A lone glutamate stands out in the binding site on LYR motif-containing protein 5A. It is the only acidic residue on a largely helical surface where lysines and arginines mingle with leucines and aromatic rings. Facing it is a 71-residue minibinder made of two helices joined by a loop.

The target sequence: MTNPLRGEVIRLYKNLLYLGREYPKGTAYFRERLKTAFMKNKDVTDPEKIQKLIDRGDFVIKELEALYYLRKYRAMKKRYYEPEH

The starting binder: SKEEKKLMKMLDKGMDVYEQLLEEAMEEIMKSAEQGDGNEKRNKKIERLQEMLTKLREMLMKIVEELKAAQ

Predicted starting complex, target first:
Amino acid sequence: MTNPLRGEVIRLYKNLLYLGREYPKGTAYFRERLKTAFMKNKDVTDPEKIQKLIDRGDFVIKELEALYYLRKYRAMKKRYYEPEH
Amino acid sequence: SKEEKKLMKMLDKGMDVYEQLLEEAMEEIMKSAEQGDGNEKRNKKIERLQEMLTKLREMLMKIVEELKAAQ
Repeated sequence: MTNPLRGEVIRLYKNLLYLGREYPKGTAYFRERLKTAFMKNKDVTDPEKIQKLIDRGDFVIKELEALYYLRKYRAMKKRYYEPEH
Repeated sequence: SKEEKKLMKMLDKGMDVYEQLLEEAMEEIMKSAEQGDGNEKRNKKIERLQEMLTKLREMLMKIVEELKAAQ
């Protein structure tokens, strides 16, 4: 049975790879774990399991985007309030 | 101002917690993806972490709004 969610899975993988490039605590770790998880699940056809993976991935995307926004804002504000050191 | 400095301290501390919780959530989500989603304890932990992250993100965004209003 063809999985109608395949396009969403590919888009999810690409977005997470992109976001992982800026992850502050471990870009290499993040990318390695992401590749392992997607390789392990590349042949999964159960729509319910695929949807769960997509939902969790979308959550991570949302929170990573928020984290990067907050980090950029904090860095900008620190330039005006505290000396760099 | 003193209020802005207080808000910046709250933001800084809150972001440290947010980053740590997100790292933990991603670890558990990736373990679930690698080992299968049948581990009920892990699924419950992921749900708890998701709720905490959502609330913390909302709090942090409110702090940013307060900082912008104080400029």

Every structure and effect here comes from prediction, with a computed assessment of the interface deciding each outcome in place of an experiment.

At the outset, the binder's first helix runs along the site from target Tyr81 to target Asn41, while its second lies against target Arg56, Phe59, Leu70 and Tyr73. Both reach the glutamate, target Glu63. Each step makes one or two swaps in the current lead, the best binder so far.

## Step 1: Along the second helix

What follows from a smaller side chain and a new ring, p.Leu60Val/p.Lys68Phe? Predicted binding is unchanged, and the starting design remains the lead. Binder Val60 still reaches target Leu70. Binder Phe68 rests against target Tyr73 as the lysine did, but cannot hydrogen-bond to target Tyr69, so that bond appears dispensable.

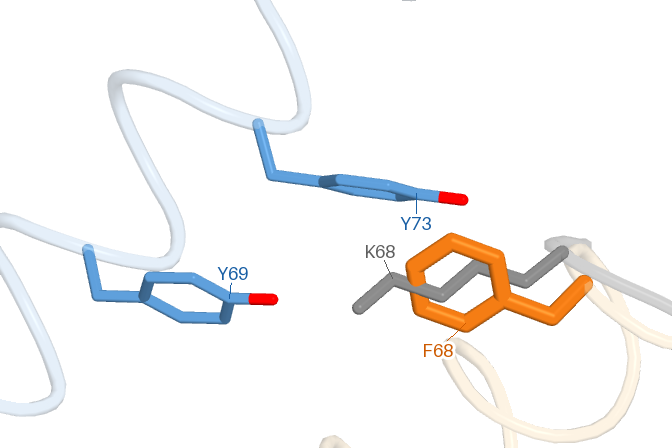
The p.Lys68Phe swap near target Tyr69 and Tyr73, with the old side chain gray, the new one orange and target residues blue. Here and below, any dashes link polar atoms that lie close in one sampled model; some don't hold up in repeat predictions, and the text doesn't count them.

## Step 2: Shorter side chains

Does it matter if two first-helix residues each lose a carbon, as in p.Glu4Asp/p.Ile29Val? The pair is predicted to be tolerated, without displacing the lead. Binder Asp4 loses the hydrogen bond to target Tyr81, and Val29 only grazes target Arg56. Binder Tyr18 meanwhile picks up target Ala66. The weakened contacts seem to carry little weight.

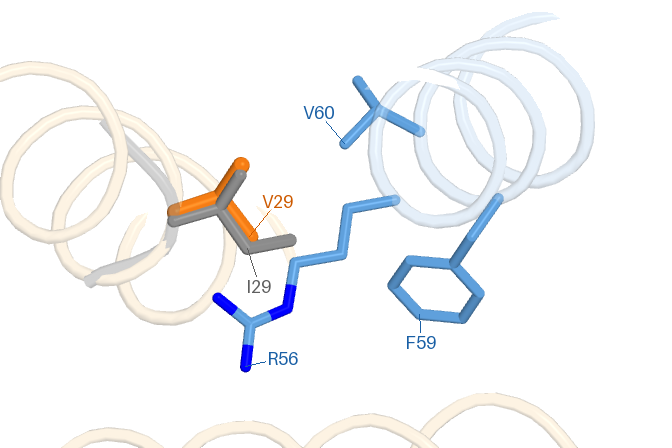
The p.Ile29Val swap beside target Arg56, Phe59 and Val60.

## Step 3: Opposite the glutamate

Can lysine stand in for arginine in p.Arg57Lys? The design ranks level with the lead, so arginine stays. Either binder residue forms a salt bridge with target Glu63 and touches target Ala66. Lysine also avoids the close approach to the like-charged target Lys62, with no evident benefit.

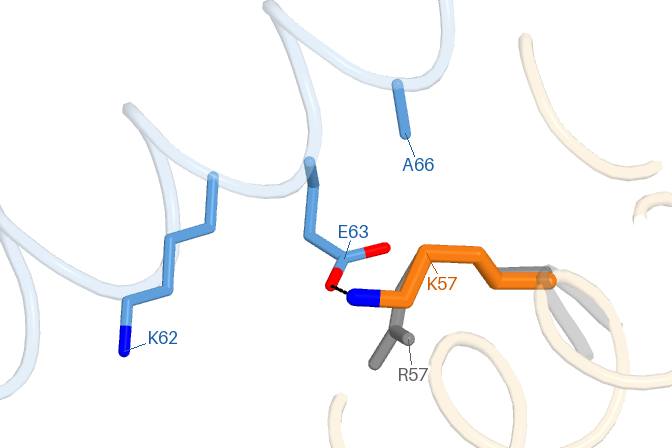
The p.Arg57Lys swap with target Lys62, Glu63 and Ala66.

## Step 4: Rings for leucines

How does the second helix take p.Leu60Phe/p.Leu67His? The prediction is essentially the same, and neither swap is kept. Binder Phe60 meets target Leu70 as before. Binder His67 goes beyond the leucine's contact with target Tyr73, hydrogen-bonding to both that tyrosine and Tyr81 and touching Lys77. More contacts need not mean a higher rank.

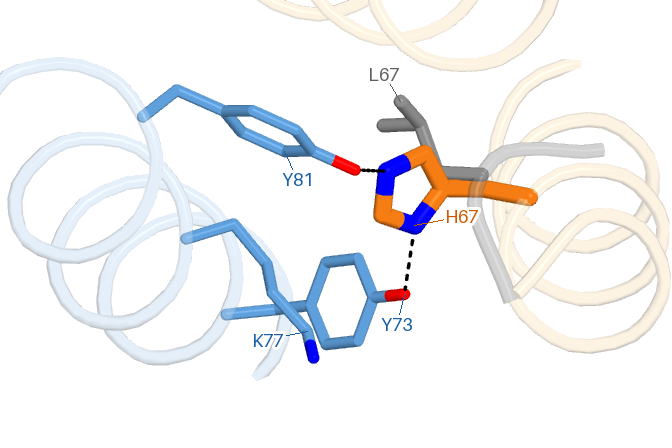
The p.Leu67His swap among target Tyr73, Lys77 and Tyr81.

## Step 5: Late in the first helix

What about exchanging a flexible side chain for a rigid one, p.Met30Phe? This comes out ahead in the prediction and becomes the current lead. The methionine lay against target Phe30, Arg33 and Leu34; the new ring keeps the first two. Target Ala37 now touches binder Ala33 in place of binder Glu34. Contact is hardly more extensive, so the advantage may lie in how a flat ring fits beside another aromatic ring and an arginine.

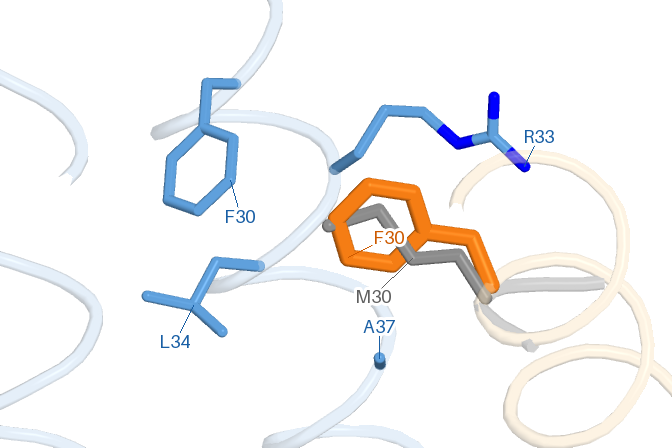
The p.Met30Phe swap amid target Phe30, Arg33, Leu34 and Ala37.

## Step 6: Facing the target's loop

What happens when p.Glu23Val removes a charge near a target lysine? The swap is predicted to boost binding and is carried forward. In the previous lead, binder Glu23 only brushed target Tyr23 and Lys25. Valine settles against target Pro24 and Lys25, while binder Glu27 gains a salt bridge to that lysine. Proline and the carbon stem of lysine offer a nonpolar surface, which plausibly suits valine better than a loosely engaged acid.

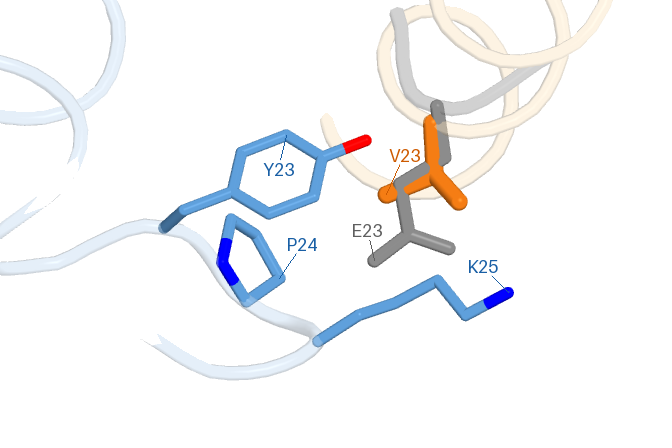
The p.Glu23Val swap at the target loop of Tyr23, Pro24 and Lys25.

## Step 7: Two positive charges

How does the first helix fare with p.Tyr18Lys/p.Ile29Arg? It falls far behind in the prediction, and both swaps are dropped. Binder Lys18 forms a salt bridge with target Glu63 but gives up the tyrosine's hydrogen bonds and its contact with target Leu70. Binder Arg29 brings a positive charge up against target Arg56, and several contacts elsewhere along the helix disappear. Repulsion on this basic surface is a reasonable suspect, though the swaps are not tested separately.

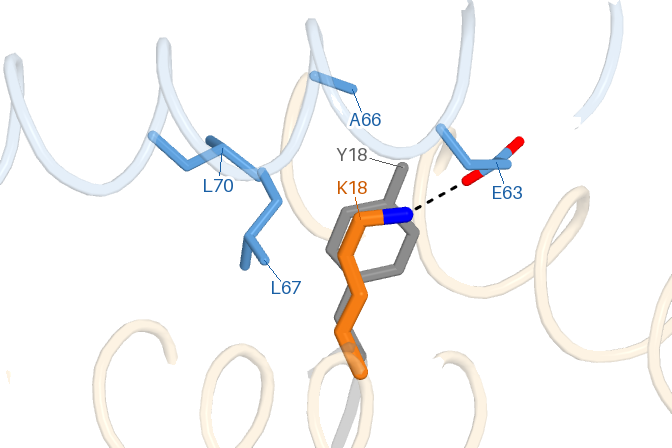
The p.Tyr18Lys swap near target Glu63, Ala66, Leu67 and Leu70.

## Step 8: A longer reach

Is anything changed by enlarging a first-helix alanine, p.Ala25Leu? Predicted binding holds steady, so the lead stands. The alanine had no consistent partner, whereas leucine reaches target Phe59. The chemistry is compatible, but the extra contact brings no clear return.

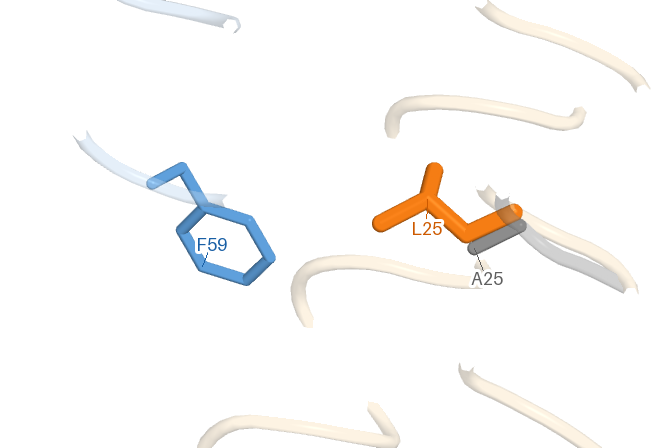
The p.Ala25Leu swap next to target Phe59.

## Step 9: A hydroxyl group

What is the tyrosine's hydroxyl worth, judging by p.Tyr18Phe? The variant ranks about the same and is set aside. Binder Phe18 lies against target Glu63, Ala66 and Leu67, but loses target Leu70 and the hydrogen bonds to the glutamate's side chain and backbone. Those bonds look optional.

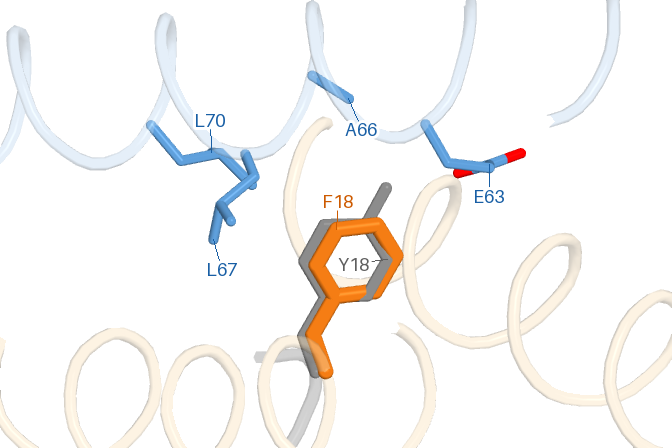
The p.Tyr18Phe swap with target Glu63, Ala66, Leu67 and Leu70.

## Step 10: Two methionines

And if branched side chains enter the first helix through p.Met15Ile/p.Met26Ile? Predicted binding is improved, making this the current lead. Binder Ile15 keeps target Leu70 and Arg74 while letting go of Arg71. Binder Ile26 keeps target Tyr23 and Val60 and trades Phe30 for Leu64. Nearby, binder Val23 gains target Tyr23, and the binder's Phe30 gains target Leu34. Less flexible hydrophobic residues may seat the helix more snugly, but the credit belongs to the pair.

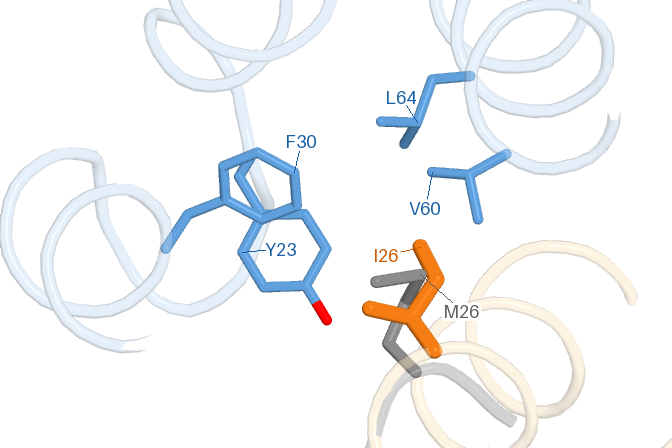
The p.Met26Ile swap among target Tyr23, Phe30, Val60 and Leu64.

## Step 11: An acid and a proline

Where does p.Ile15Glu/p.Glu19Pro leave the design? It ranks lower, and the lead is retained. Binder Glu15 adds a salt bridge to target Arg74, but places a charge against target Leu70. Binder Pro19 keeps target Leu67 and loses Pro24, while binder Asp12 loses its salt bridge to target Lys78. Proline lacks the backbone hydrogen that a helix relies on, so distortion, the misplaced charge or both could be responsible.

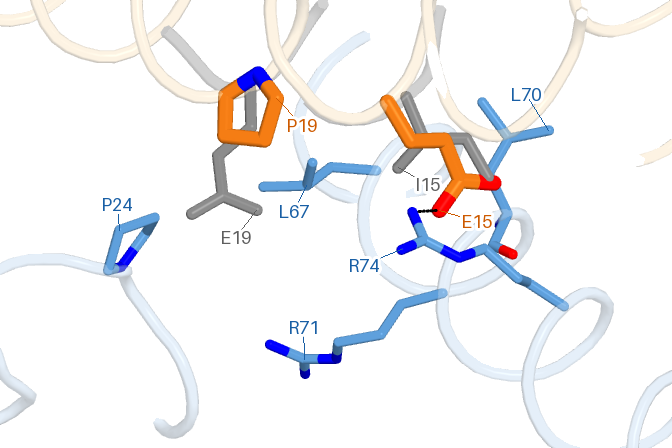
The p.Ile15Glu/p.Glu19Pro swaps near target Pro24, Leu67, Leu70, Arg71 and Arg74.

## Step 12: Back at the target's loop

Does one more carbon matter in p.Val23Ile? The prediction hardly moves, and valine stays. Binder Ile23 covers target Pro24 and Lys25 but not Tyr23, and binder Glu27 loses its salt bridge to Lys25. Either branched residue seems to serve, which suggests that nonpolar character matters more here than that bridge.

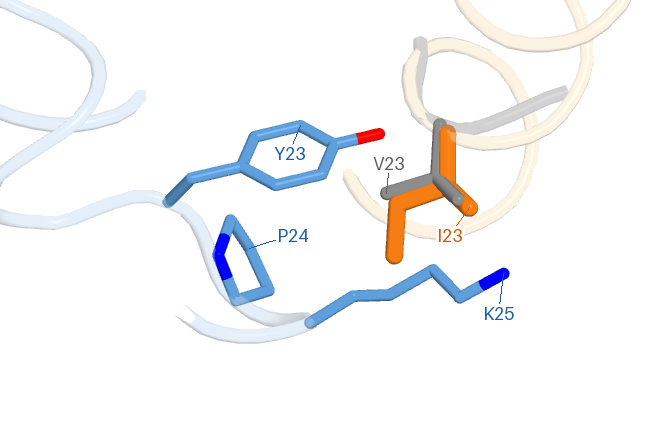
The p.Val23Ile swap against target Tyr23, Pro24 and Lys25.

## Step 13: From ring to serine

What if the whole ring goes, with p.Tyr18Ser? This is predicted to be tolerated, though it is not adopted. Binder Ser18 has no lasting contact with the target, where tyrosine engaged Glu63, Ala66, Leu67 and Leu70. Losing the tyrosine is therefore unlikely by itself to explain step 7, and suspicion shifts toward one or both added charges.

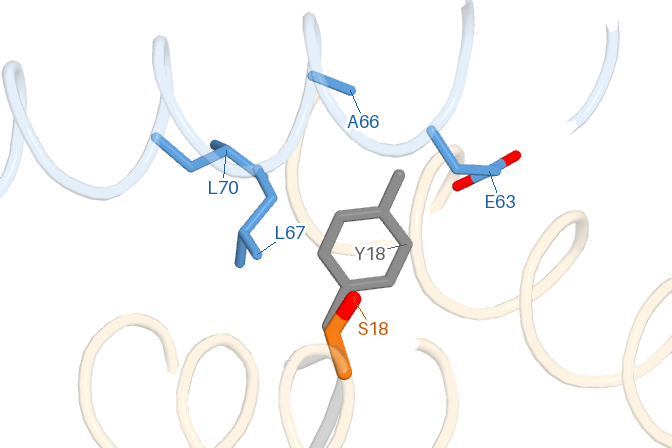
The p.Tyr18Ser swap opposite target Glu63, Ala66, Leu67 and Leu70.

## Step 14: Two acidic positions

How do the first helix's charge pairs respond to p.Asp12Tyr/p.Glu27Asp? Predicted binding is unchanged, as is the lead. Binder Tyr12 leans on target Arg74 and Lys78 without the aspartate's salt bridges. Binder Asp27 preserves the bridges to target Lys25 and Arg33 and the hydrogen bond to Tyr29. A ring against long basic side chains may be an adequate substitute for charge pairing.

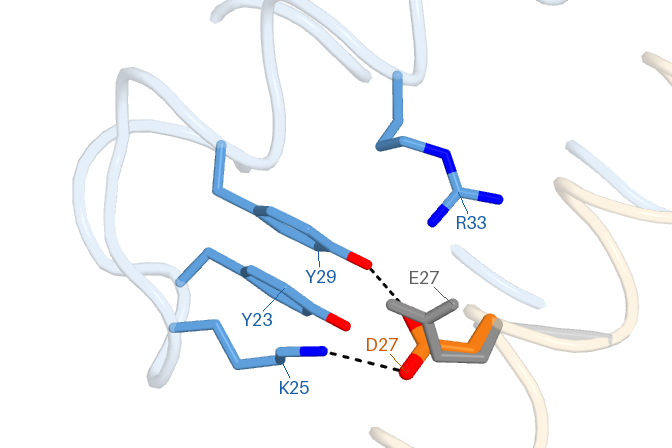
The p.Glu27Asp swap near target Tyr23, Lys25, Tyr29 and Arg33.

## Step 15: Near the binder's end

What does a positive charge do in p.Leu67Arg? The design ranks alongside the lead and goes no further. Binder Arg67 replaces nonpolar contact with target Tyr73 by a hydrogen bond, and sits close to the like-charged target Lys77. At this edge of the interface, water may soften the repulsion.

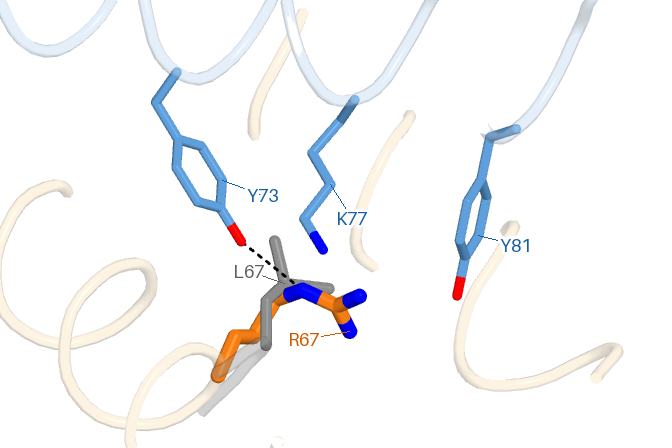
The p.Leu67Arg swap by target Tyr73, Lys77 and Tyr81.

## Step 16: The middle of the first helix

What comes of putting an aromatic residue at the center, p.Leu22Tyr? The swap is predicted to be severely damaging and is discarded. Binder Leu22 nestled against target Glu63, Leu64 and Leu67. Tyrosine loses Leu67, reaching target Tyr23 and hydrogen-bonding to the backbone of target Val60. Meanwhile, binder Val23 parts from target Tyr23, and binder Ile26 from target Leu64. The larger, more polar side chain probably fits poorly and disturbs its neighbors.

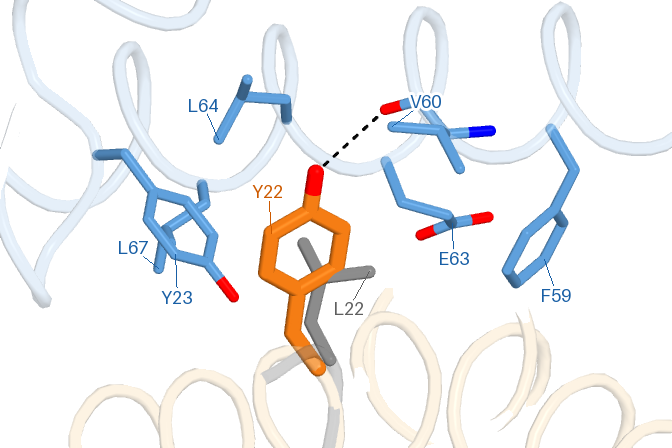
The p.Leu22Tyr swap surrounded by target Tyr23, Phe59, Val60, Glu63, Leu64 and Leu67.

## Step 17: The connecting loop

Does the charge in the binder's loop count, when p.Asp37Ala removes it? Predicted binding is much the same, so aspartate remains. Its salt bridge to target Lys52 vanishes, and alanine finds no regular partner. Such peripheral charge pairs compete with water and often contribute little.

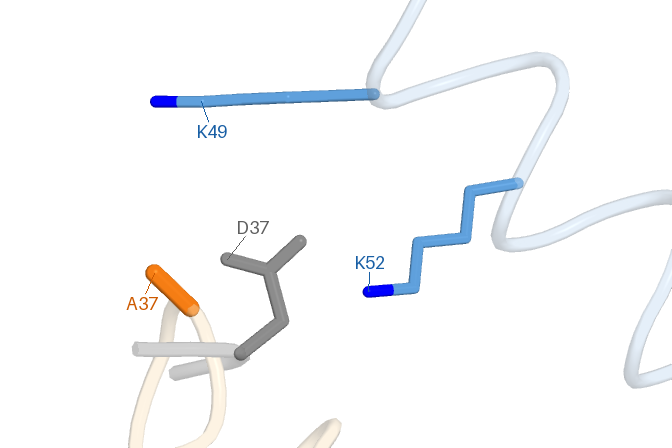
The p.Asp37Ala swap near target Lys49 and Lys52.

## Step 18: Two conservative swaps

What is the effect of p.Leu11Ile/p.Glu27Asp on the first helix? The pair comes out even in the prediction and is not kept. Binder Ile11 only skims target Tyr73, which leucine met fully. Binder Asp27 this time retains just the salt bridge to target Arg33, losing Lys25 and Tyr29. Some loosening at both positions appears acceptable.

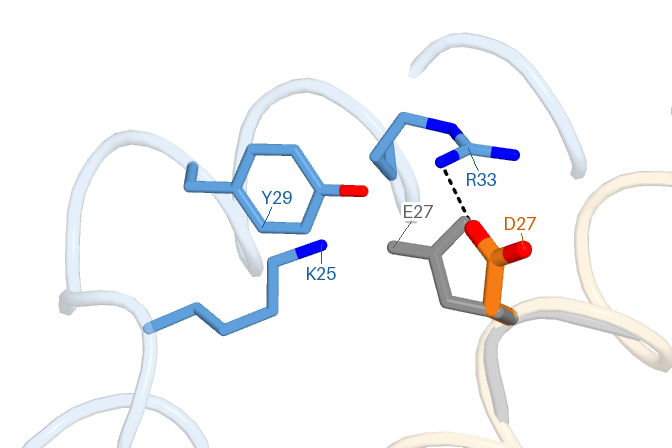
The p.Glu27Asp swap with target Lys25, Tyr29 and Arg33.

## Step 19: A threonine in the second helix

Does replacing a hydroxyl with a methyl, p.Thr54Val, register? The rank is effectively unchanged, and threonine stays. Both binder residues make only glancing contact with target Phe59 and Glu63, so their chemistry probably has little chance to matter.

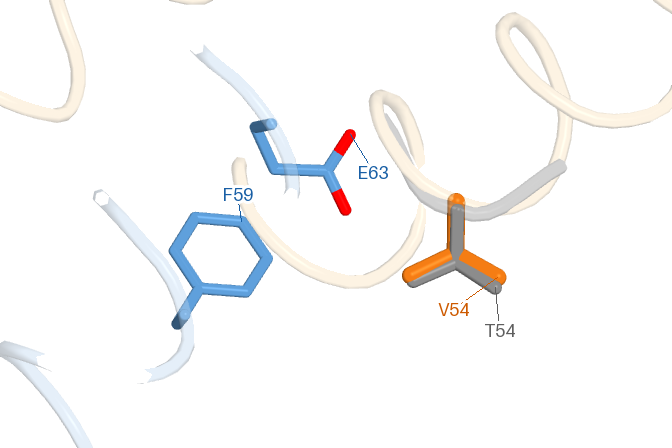
The p.Thr54Val swap near target Phe59 and Glu63.

## What the target asks of a binder

The best design is the lead from step 10, carrying p.Met15Ile/p.Glu23Val/p.Met26Ile/p.Met30Phe. It ranks far higher than the start, and its interface is predicted with confidence.

The final binder: SKEEKKLMKMLDKGIDVYEQLLVEAIEEIFKSAEQGDGNEKRNKKIERLQEMLTKLREMLMKIVEELKAAQ

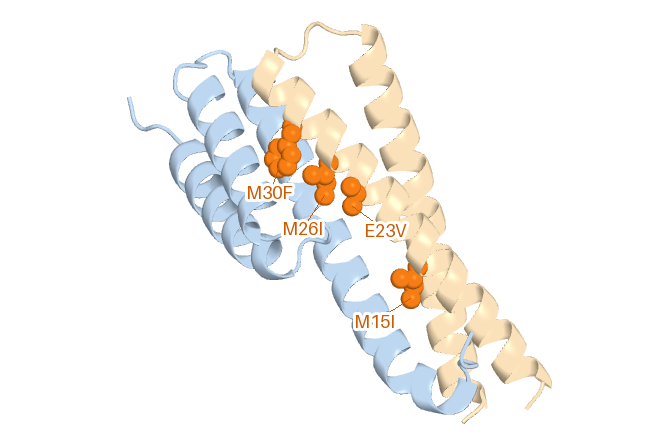
The whole final complex, with the target pale blue, the binder pale orange and side chains that differ from the start as orange spheres.

So which positions carry the interface? The predictions favor a well-fitted hydrophobic stripe on the binder's first helix. They prefer leucine to tyrosine at binder position 22, against target Leu64 and Leu67; valine or isoleucine at 23, against the target's loop; and phenylalanine at 30, beside target Phe30 and Arg33. Isoleucines at binder positions 15 and 26 are favored as a pair, facing target Leu70 and Val60 respectively.

Polar contacts are more negotiable in the models. Binder position 18 accepts tyrosine, phenylalanine or serine, and the salt bridges from binder positions 12 and 37 can go. Every variant tried at binder 27 keeps an acid paired with target Arg33, and every one at 57 keeps a base paired with target Glu63, so the need for those charges is untested. The second helix tolerates all the swaps tried there.

The predictions disfavor a bulky polar ring at binder position 22, positive charges added together at 18 and 29, and an acid at 15 combined with proline at 19. Each of these makes a new hydrogen bond or salt bridge and still ranks lower. Despite all its charges, this target is predicted to reward close nonpolar fit most.